Target, the copper chaperone CopZ from Bacillaceae: MITRTFSITDFHKGDEARIEEILYDVWGVRNVEVNSNLGLATVSFDEKAASWQDFTQAVADSGFEVNG

Starting antibody Fv, numbered sequentially along each chain: VH: QVQLPESGPRLVKPSETLSLTCSVSGESISNSDYYWTWIRQHPGKGLEWIGNINSSGNSNYSPSLKTRLTISIDTSKNQFYLRLNSATAADTAVYYCARQINDTFLGTISVNFIDVWGQGTTVTVSS VL: DIVMTQSPLSLPVTPGEPASISCRSSQSLEDELYINFLDWYLQKPGQSPQLLIYLAFNRASGVPDRFSGSGSGTYFTLKISRVEAEDVGVYYCMQGRELPHTFGQGTKVEIK

The predicted pose of the binder on its target:
Amino acid sequence: MITRTFSITDFHKGDEARIEEILYDVWGVRNVEVNSNLGLATVSFDEKAASWQDFTQAVADSGFEVNG
Amino acid sequence: QVQLPESGPRLVKPSETLSLTCSVSGESISNSDYYWTWIRQHPGKGLEWIGNINSSGNSNYSPSLKTRLTISIDTSKNQFYLRLNSATAADTAVYYCARQINDTFLGTISVNFIDVWGQGTTVTVSS
Amino acid sequence: DIVMTQSPLSLPVTPGEPASISCRSSQSLEDELYINFLDWYLQKPGQSPQLLIYLAFNRASGVPDRFSGSGSGTYFTLKISRVEAEDVGVYYCMQGRELPHTFGQGTKVEIK
């Protein structure tokens, strides 16, 4: 069980529901917390089922610039 | 639009008290999302964080100034204040008031960058 | 106190070229959630400082996308992909990891 945070560029309040949906669709996810005011997303996940890159890449593939 | 004009005497004699006021406009100083912050810039040098205060009166002071420093807030006037006792020439600087984020991420992580700055006021400590 | 060290202290630039400024901290600015408490400010000539980048990577509102931040732990970089004349001024990094918050000594960017 790992909890880790990444930054999302141009992350607006109207994007929160979409970002949450993208992250919850990744296998192994347990919890997602997003904050558009800070431009951050935090993911708790089963490291035996997923890698961190699975989450950051899923958001990047949807057209956001990510860091972390 | 939020603005943070500083005011107070520009010339302070050594051993006297340096007193400044920050008048917050465009929002309420009672907003719990922020710390109201003082920062100074010495001539030809960089920036020094002095301290802050929130609307509940909780304050944090730079250890180097703590024994001489008081920061206070008056929510009814939408103002916060800097008082620095026993001024010396080393206190000559441009003083900024600023708005610092007071956000607790995940209930435990304090996020506290500075997103709005005042225009600055020069205070000279000289005989 | 965490000591913040910037390099270079003076950076002459040509408009249209990239620029890079580094900031090193005496202690890690990264927490257990991989958040890096490092911010960048620009003070243009005759103005007060303004926020450019917060939490190492995040552009403040209205900051052009030619500015980007990178790094983690004790070493951070601010990059300007194509410098414009309006980008001149003094750049400061600041750590928000612990009190007192401390600034780097500044990097003066000017047109050569």

Binder residues carry a VH or VL prefix; all others belong to CopZ. The site spans the strand residues Thr3 to Ser7, the turn around Leu38 with its flanking strands, and Asn67 near the C-terminus. CDR-H3 covers Glu33, Asn35, Leu38, Leu40 and Thr42, CDR-L1 lies along Thr3 to Thr5, and CDR-L2 reaches Ser7 and Asn67.

Nothing here is measured: the structures are predictions, and each mutation's effect is inferred from a computed interface score.

## Variant 1

VL p.Ile35Leu, in CDR-L1, leaves predicted binding about the same. Leucine keeps the contact with Thr5 and also reaches Leu40, but the two similar aliphatic side chains seem to serve equally well. The starting design remains the running best.

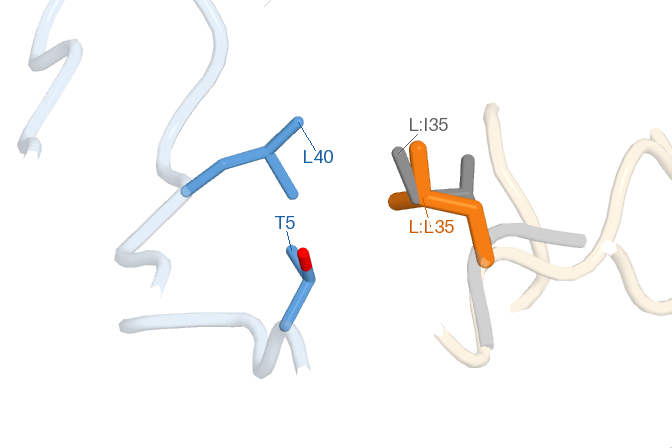
VL p.Ile35Leu beside Thr5 and Leu40, with the old side chain gray, the new one orange and target residues blue. The close-ups each come from a single predicted structure, whose polar contacts are dashed; the text follows the consensus of the predictions, so the two can differ.

## Variant 2

VL p.Phe57Arg, in CDR-L2, gives a poorer predicted binder. Both side chains rest against Asn67, but a flexible, charged chain may cover this neutral patch less well than a flat ring. VL Phe57 stays.

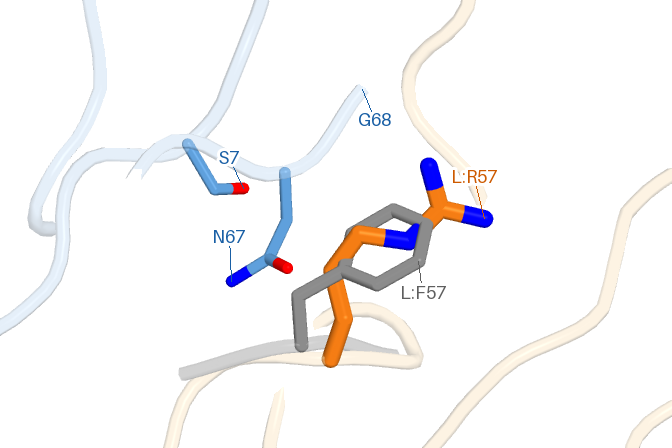
VL p.Phe57Arg with Ser7, Asn67 and Gly68.

## Variant 3

With VH p.Asn54Asp / VL p.Phe57Ser, the modelled interface deteriorates. VH position 54, in CDR-H2, has no lasting target contact either way. The serine still meets Asn67, and VL Leu55 picks up Leu40. Losing the ring's surface is a plausible cause, though the added charge could also matter. Neither mutation is kept.

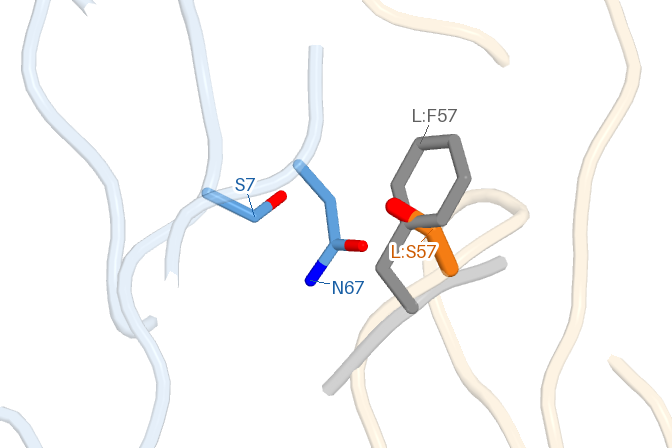
VL p.Phe57Ser with Ser7 and Asn67.

## Variant 4

VH p.Leu106Phe / VL p.Phe57Thr is expected to be a much weaker binder. VH Leu106, in CDR-H3, normally lies against Glu33 and Thr42, and VL Phe57 against Asn67. One grows, the other shrinks, and no reliable placement emerges to show which is responsible. Both are dropped.

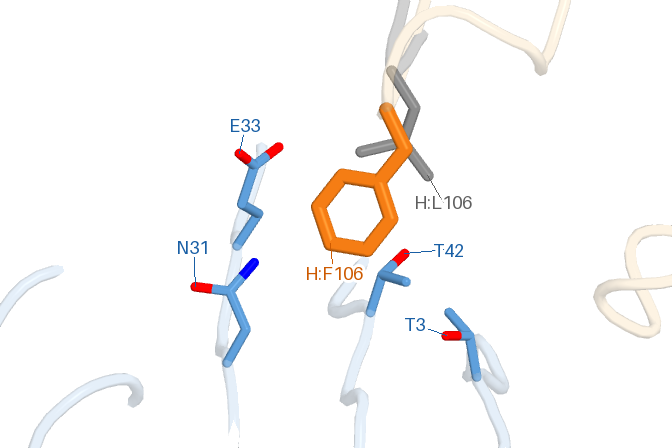
VH p.Leu106Phe with Thr3, Asn31, Glu33 and Thr42.

## Variant 5

VL p.Tyr34Glu, in CDR-L1, is far inferior by the score. The tyrosine lies against Arg4, whereas the glutamate variant cannot be docked with confidence. Although glutamate could in principle pair with arginine, the aromatic surface appears more valuable and is retained.

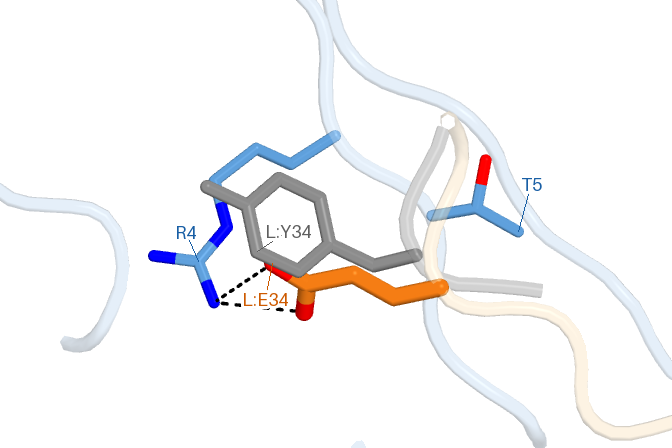
VL p.Tyr34Glu with Arg4 and Thr5.

## Variant 6

The pair VL p.Leu33Phe / VL p.Tyr54Trp is predicted to bind much more weakly. In CDR-L1, VL Phe33 keeps the Thr3 contact and the backbone-to-backbone hydrogen bond with Thr5, but loses a further bond to that residue. In the framework, VL Trp54 still touches Leu38 but lacks the tyrosine's hydrogen bond to its backbone.

The binder shifts, and VH Phe113 leaves Leu38. Either larger side chain might force this, and neither is kept.

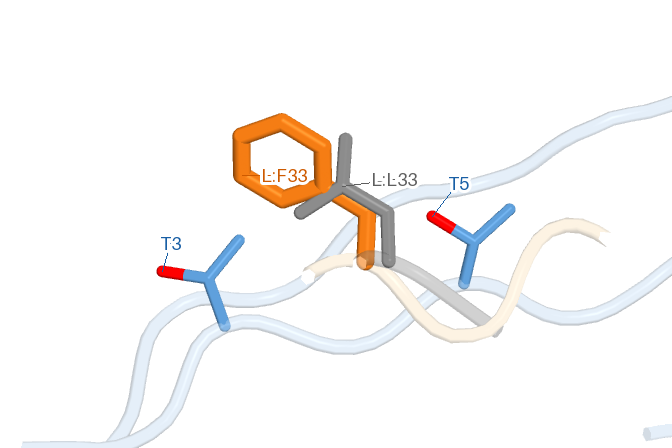
VL p.Leu33Phe with Thr3 and Thr5.

## Variant 7

With VH p.Val111Ile / VL p.Leu33Tyr, the modelled interface improves. In CDR-H3, the longer isoleucine adds Leu40 to its Leu38 contact, a natural match of hydrophobic side chains. VL Tyr33 keeps Thr3 and the backbone pairing with Thr5, though not the further bond.

VH Phe105 and VH Leu106 both leave Thr42: the former gains Glu33 and Leu38, the latter a backbone hydrogen bond to Glu33. Credit cannot be divided between the mutations, which together form the new running best.

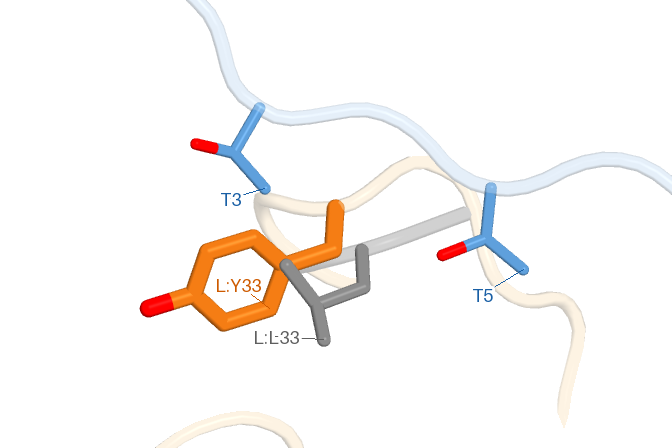
VL p.Leu33Tyr with Thr3 and Thr5.

## Variant 8

VL p.Tyr33Arg is a poorer predicted binder than the running best. Arginine keeps the Thr3 contact and even restores the further bond to Thr5. However, CDR-H3 returns to Thr42, giving up the VH Phe105 contact with Leu38 and the VH Leu106 bond to Glu33. The tyrosine, which may seat the loops better, stays.

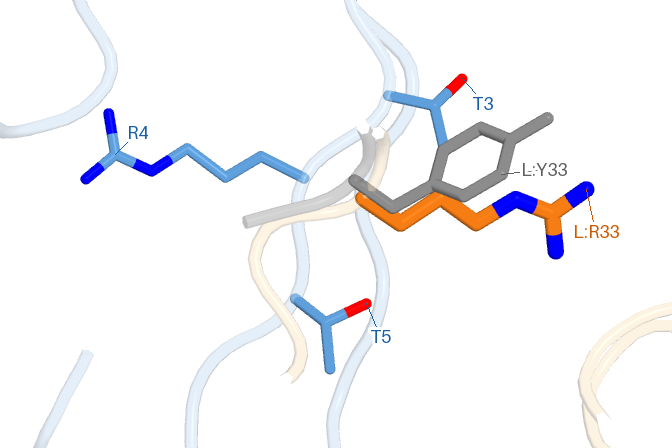
VL p.Tyr33Arg with Thr3, Arg4 and Thr5.

## Variant 9

VL p.Tyr33Met is inferior by the score. Its contacts with Thr3 and Thr5 match the tyrosine's, so local contacts do not explain the result. Further away, VH Phe105 and VH Leu106 lose their contact and hydrogen bond, respectively, with Glu33. The mutation is discarded.

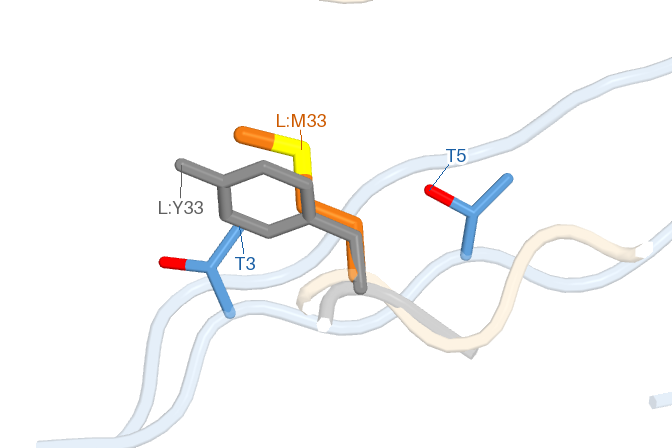
VL p.Tyr33Met with Thr3 and Thr5.

## Variant 10

On introducing VH p.Ile111Trp, the modelled interface deteriorates sharply. Tryptophan touches Leu38 but no longer Leu40, VH Phe105 loses both leucines, and VH Leu106 loses its bond to Glu33. The indole is probably too bulky for this shared hydrophobic patch, and isoleucine stays.

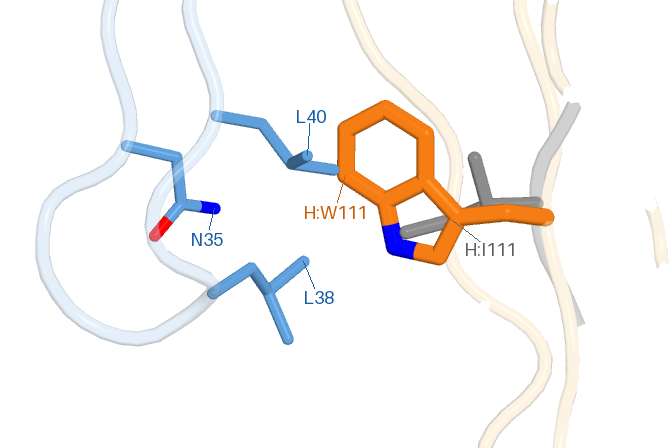
VH p.Ile111Trp with Asn35, Leu38 and Leu40.

## Variant 11

VL p.Asn58Leu, in CDR-L2, is predicted to bind more weakly. Leucine contacts Ser7, Gly39 and Leu40, and VH Leu106 regains Thr42, but the asparagine's hydrogen bond to Ser7 is gone. The serine hydroxyl seems to prefer a polar partner over extra packing, so asparagine is retained.

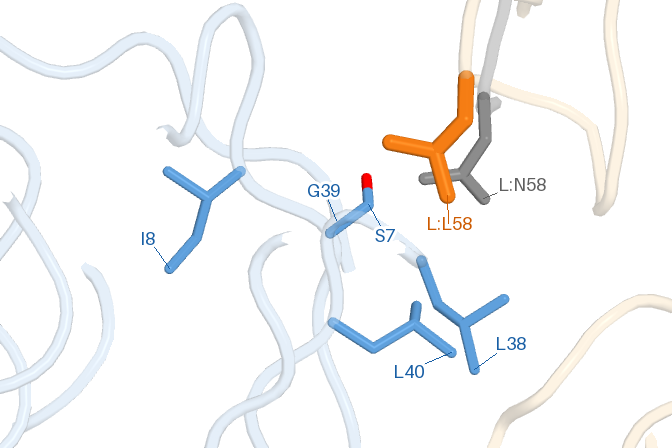
VL p.Asn58Leu with Ser7, Gly39 and Leu40.

## Variant 12

VL p.Tyr33Asp yields a far poorer predicted binder, with no trustworthy placement on CopZ. A short, charged side chain presumably cannot cover Thr3 as the ring does, and would be costly to bury beside the backbone pairing with Thr5. The running best is unchanged.

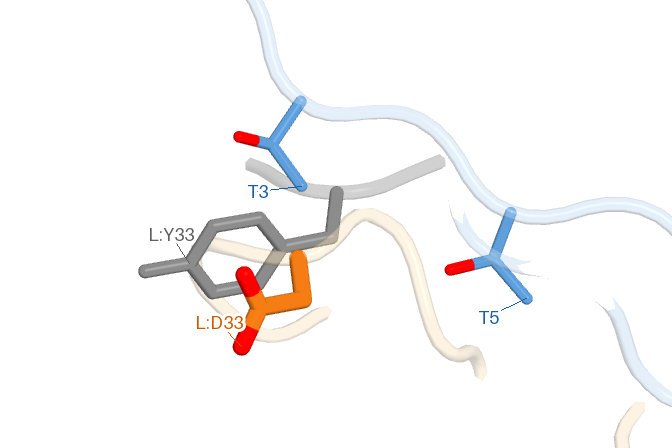
VL p.Tyr33Asp with Thr3 and Thr5.

## Variant 13

VH p.Ile109Val / VL p.Tyr54Phe is expected to be a weaker binder. The shorter valine, in CDR-H3, loses Thr42. VL Phe54 still lies against Leu38 but has no hydroxyl to bond with its backbone. VH Phe105 and VH Leu106 shift toward Thr42, and VL Tyr33 gains a bond to Thr5. Either loss could account for the decline, and both mutations are dropped.

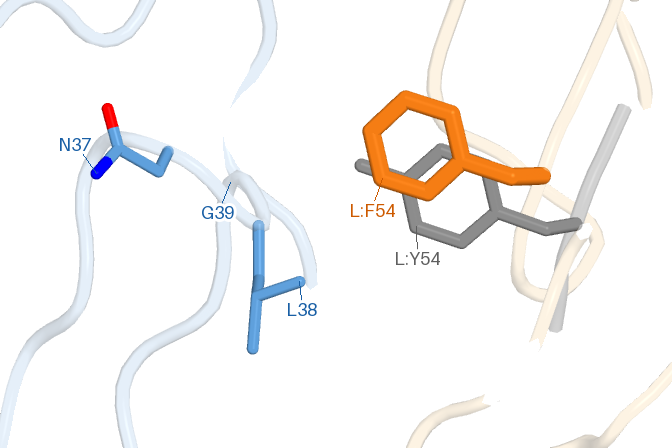
VL p.Tyr54Phe with Asn37, Leu38 and Gly39.

## Variant 14

By the score, VL p.Tyr33Lys / VL p.Phe57Tyr is far inferior. It puts a charge beside Thr3 and adds a hydroxyl to the ring that now covers Ser7 and Asn67. The predicted complex is too uncertain to separate their effects, and neither carries forward.

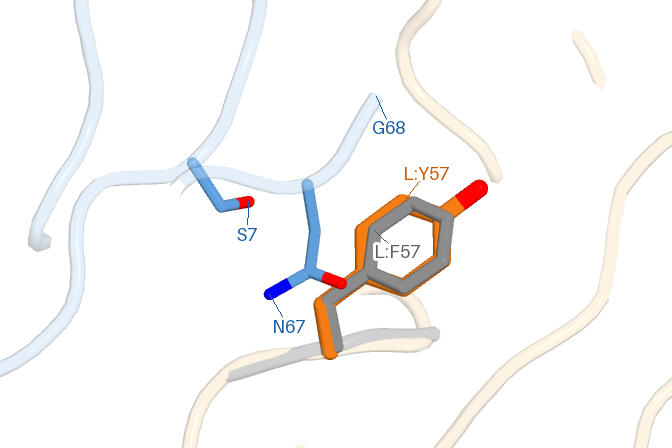
VL p.Phe57Tyr with Ser7, Asn67 and Gly68, the variant laid onto the earlier design's pose.

## Variant 15

VL p.Tyr33Asn / VL p.Tyr34Gln is predicted to bind far more weakly. Smaller amides replace both rings along Thr3, Arg4 and Thr5, and no dependable binding mode remains. This fits a need for broad side chains along the strand, without isolating either position. Both tyrosines stay.

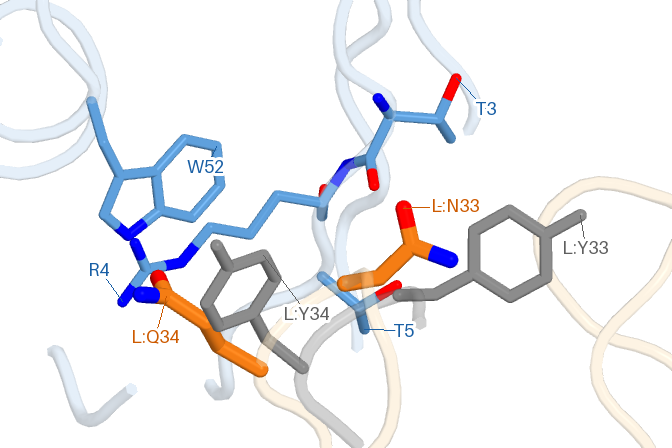
VL p.Tyr33Asn / VL p.Tyr34Gln with Thr3, Arg4, Thr5 and Trp52, the variant laid onto the earlier design's pose.

## Variant 16

VH p.Phe105Tyr, in CDR-H3, is expected to be a stronger binder. The ring keeps Asn35, Leu38 and Leu40, trades Glu33 for Thr42, and hydrogen-bonds to that threonine. VH Leu106 regains Thr42 while losing its bond to Glu33, and VL Tyr33 recovers the further bond to Thr5.

The new hydroxyl likely supplies a polar anchor without sacrificing hydrophobic cover. This variant becomes the running best.

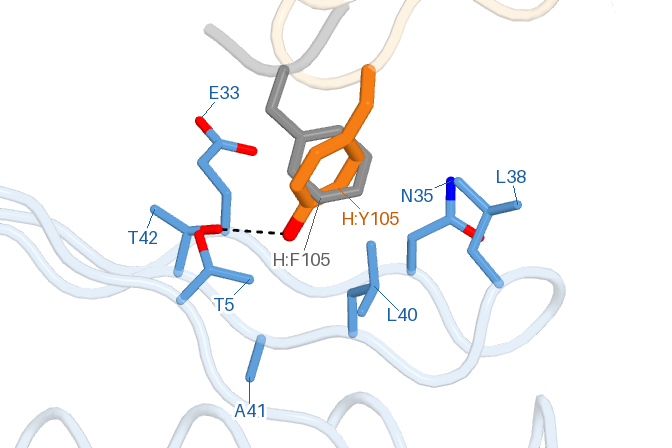
VH p.Phe105Tyr with Glu33, Asn35, Leu38, Leu40 and Thr42.

## Variant 17

With VH p.Tyr105Arg / VL p.Phe57Leu, the modelled interface deteriorates greatly. Arginine only grazes Glu33, Asn35 and Asn37, abandoning both leucines and Thr42. VL Leu57 keeps Asn67 but loses Ser7 and Gly68. VH Asp103 moves against Leu38, and VL Tyr33 loses its further bond to Thr5. Removing either ring could be costly, and both mutations are discarded.

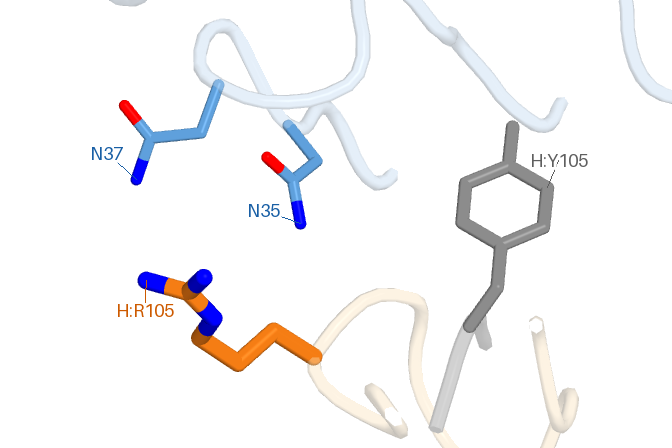
VH p.Tyr105Arg with Asn35 and Asn37, the old binder laid onto the new pose.

## The best design

The best design carries VH p.Phe105Tyr / VH p.Val111Ile / VL p.Leu33Tyr. It is a far better predicted binder than the start, with a confidently modelled interface.

Final sequence: VH: QVQLPESGPRLVKPSETLSLTCSVSGESISNSDYYWTWIRQHPGKGLEWIGNINSSGNSNYSPSLKTRLTISIDTSKNQFYLRLNSATAADTAVYYCARQINDTYLGTISINFIDVWGQGTTVTVSS VL: DIVMTQSPLSLPVTPGEPASISCRSSQSLEDEYYINFLDWYLQKPGQSPQLLIYLAFNRASGVPDRFSGSGSGTYFTLKISRVEAEDVGVYYCMQGRELPHTFGQGTKVEIK

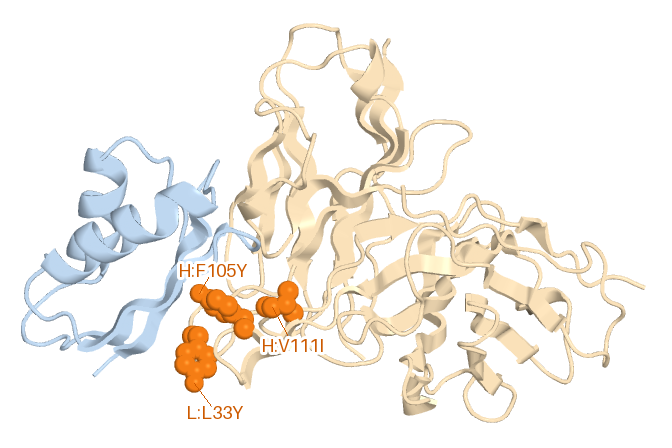
The final complex, with CopZ pale blue, the binder pale orange and side chains that differ from the start as orange spheres.

## What CopZ wants from a binder

The predictions favor hydrophobic cover over Leu38 and Leu40, edged with hydrogen bonds. VH Tyr105 provides both, spanning the leucines and bonding to Thr42. VH Ile111, VH Phe113 and VL Tyr54 surround Leu38, the tyrosine also bonding to its backbone, while VH Leu106 covers Glu33 and Thr42.

Along Thr3 to Thr5, the models favor tyrosines at VL 33 and 34, with backbone pairing to Thr5 and either isoleucine or leucine at VL 35. They prefer phenylalanine at VL 57, against Asn67, and a hydrogen-bonding asparagine at VL 58, facing Ser7.

The predictions argue against charged replacements for the VL rings at 33, 34 and 57, tryptophan at VH 111, and trading the Ser7 hydrogen bond for hydrophobic contact.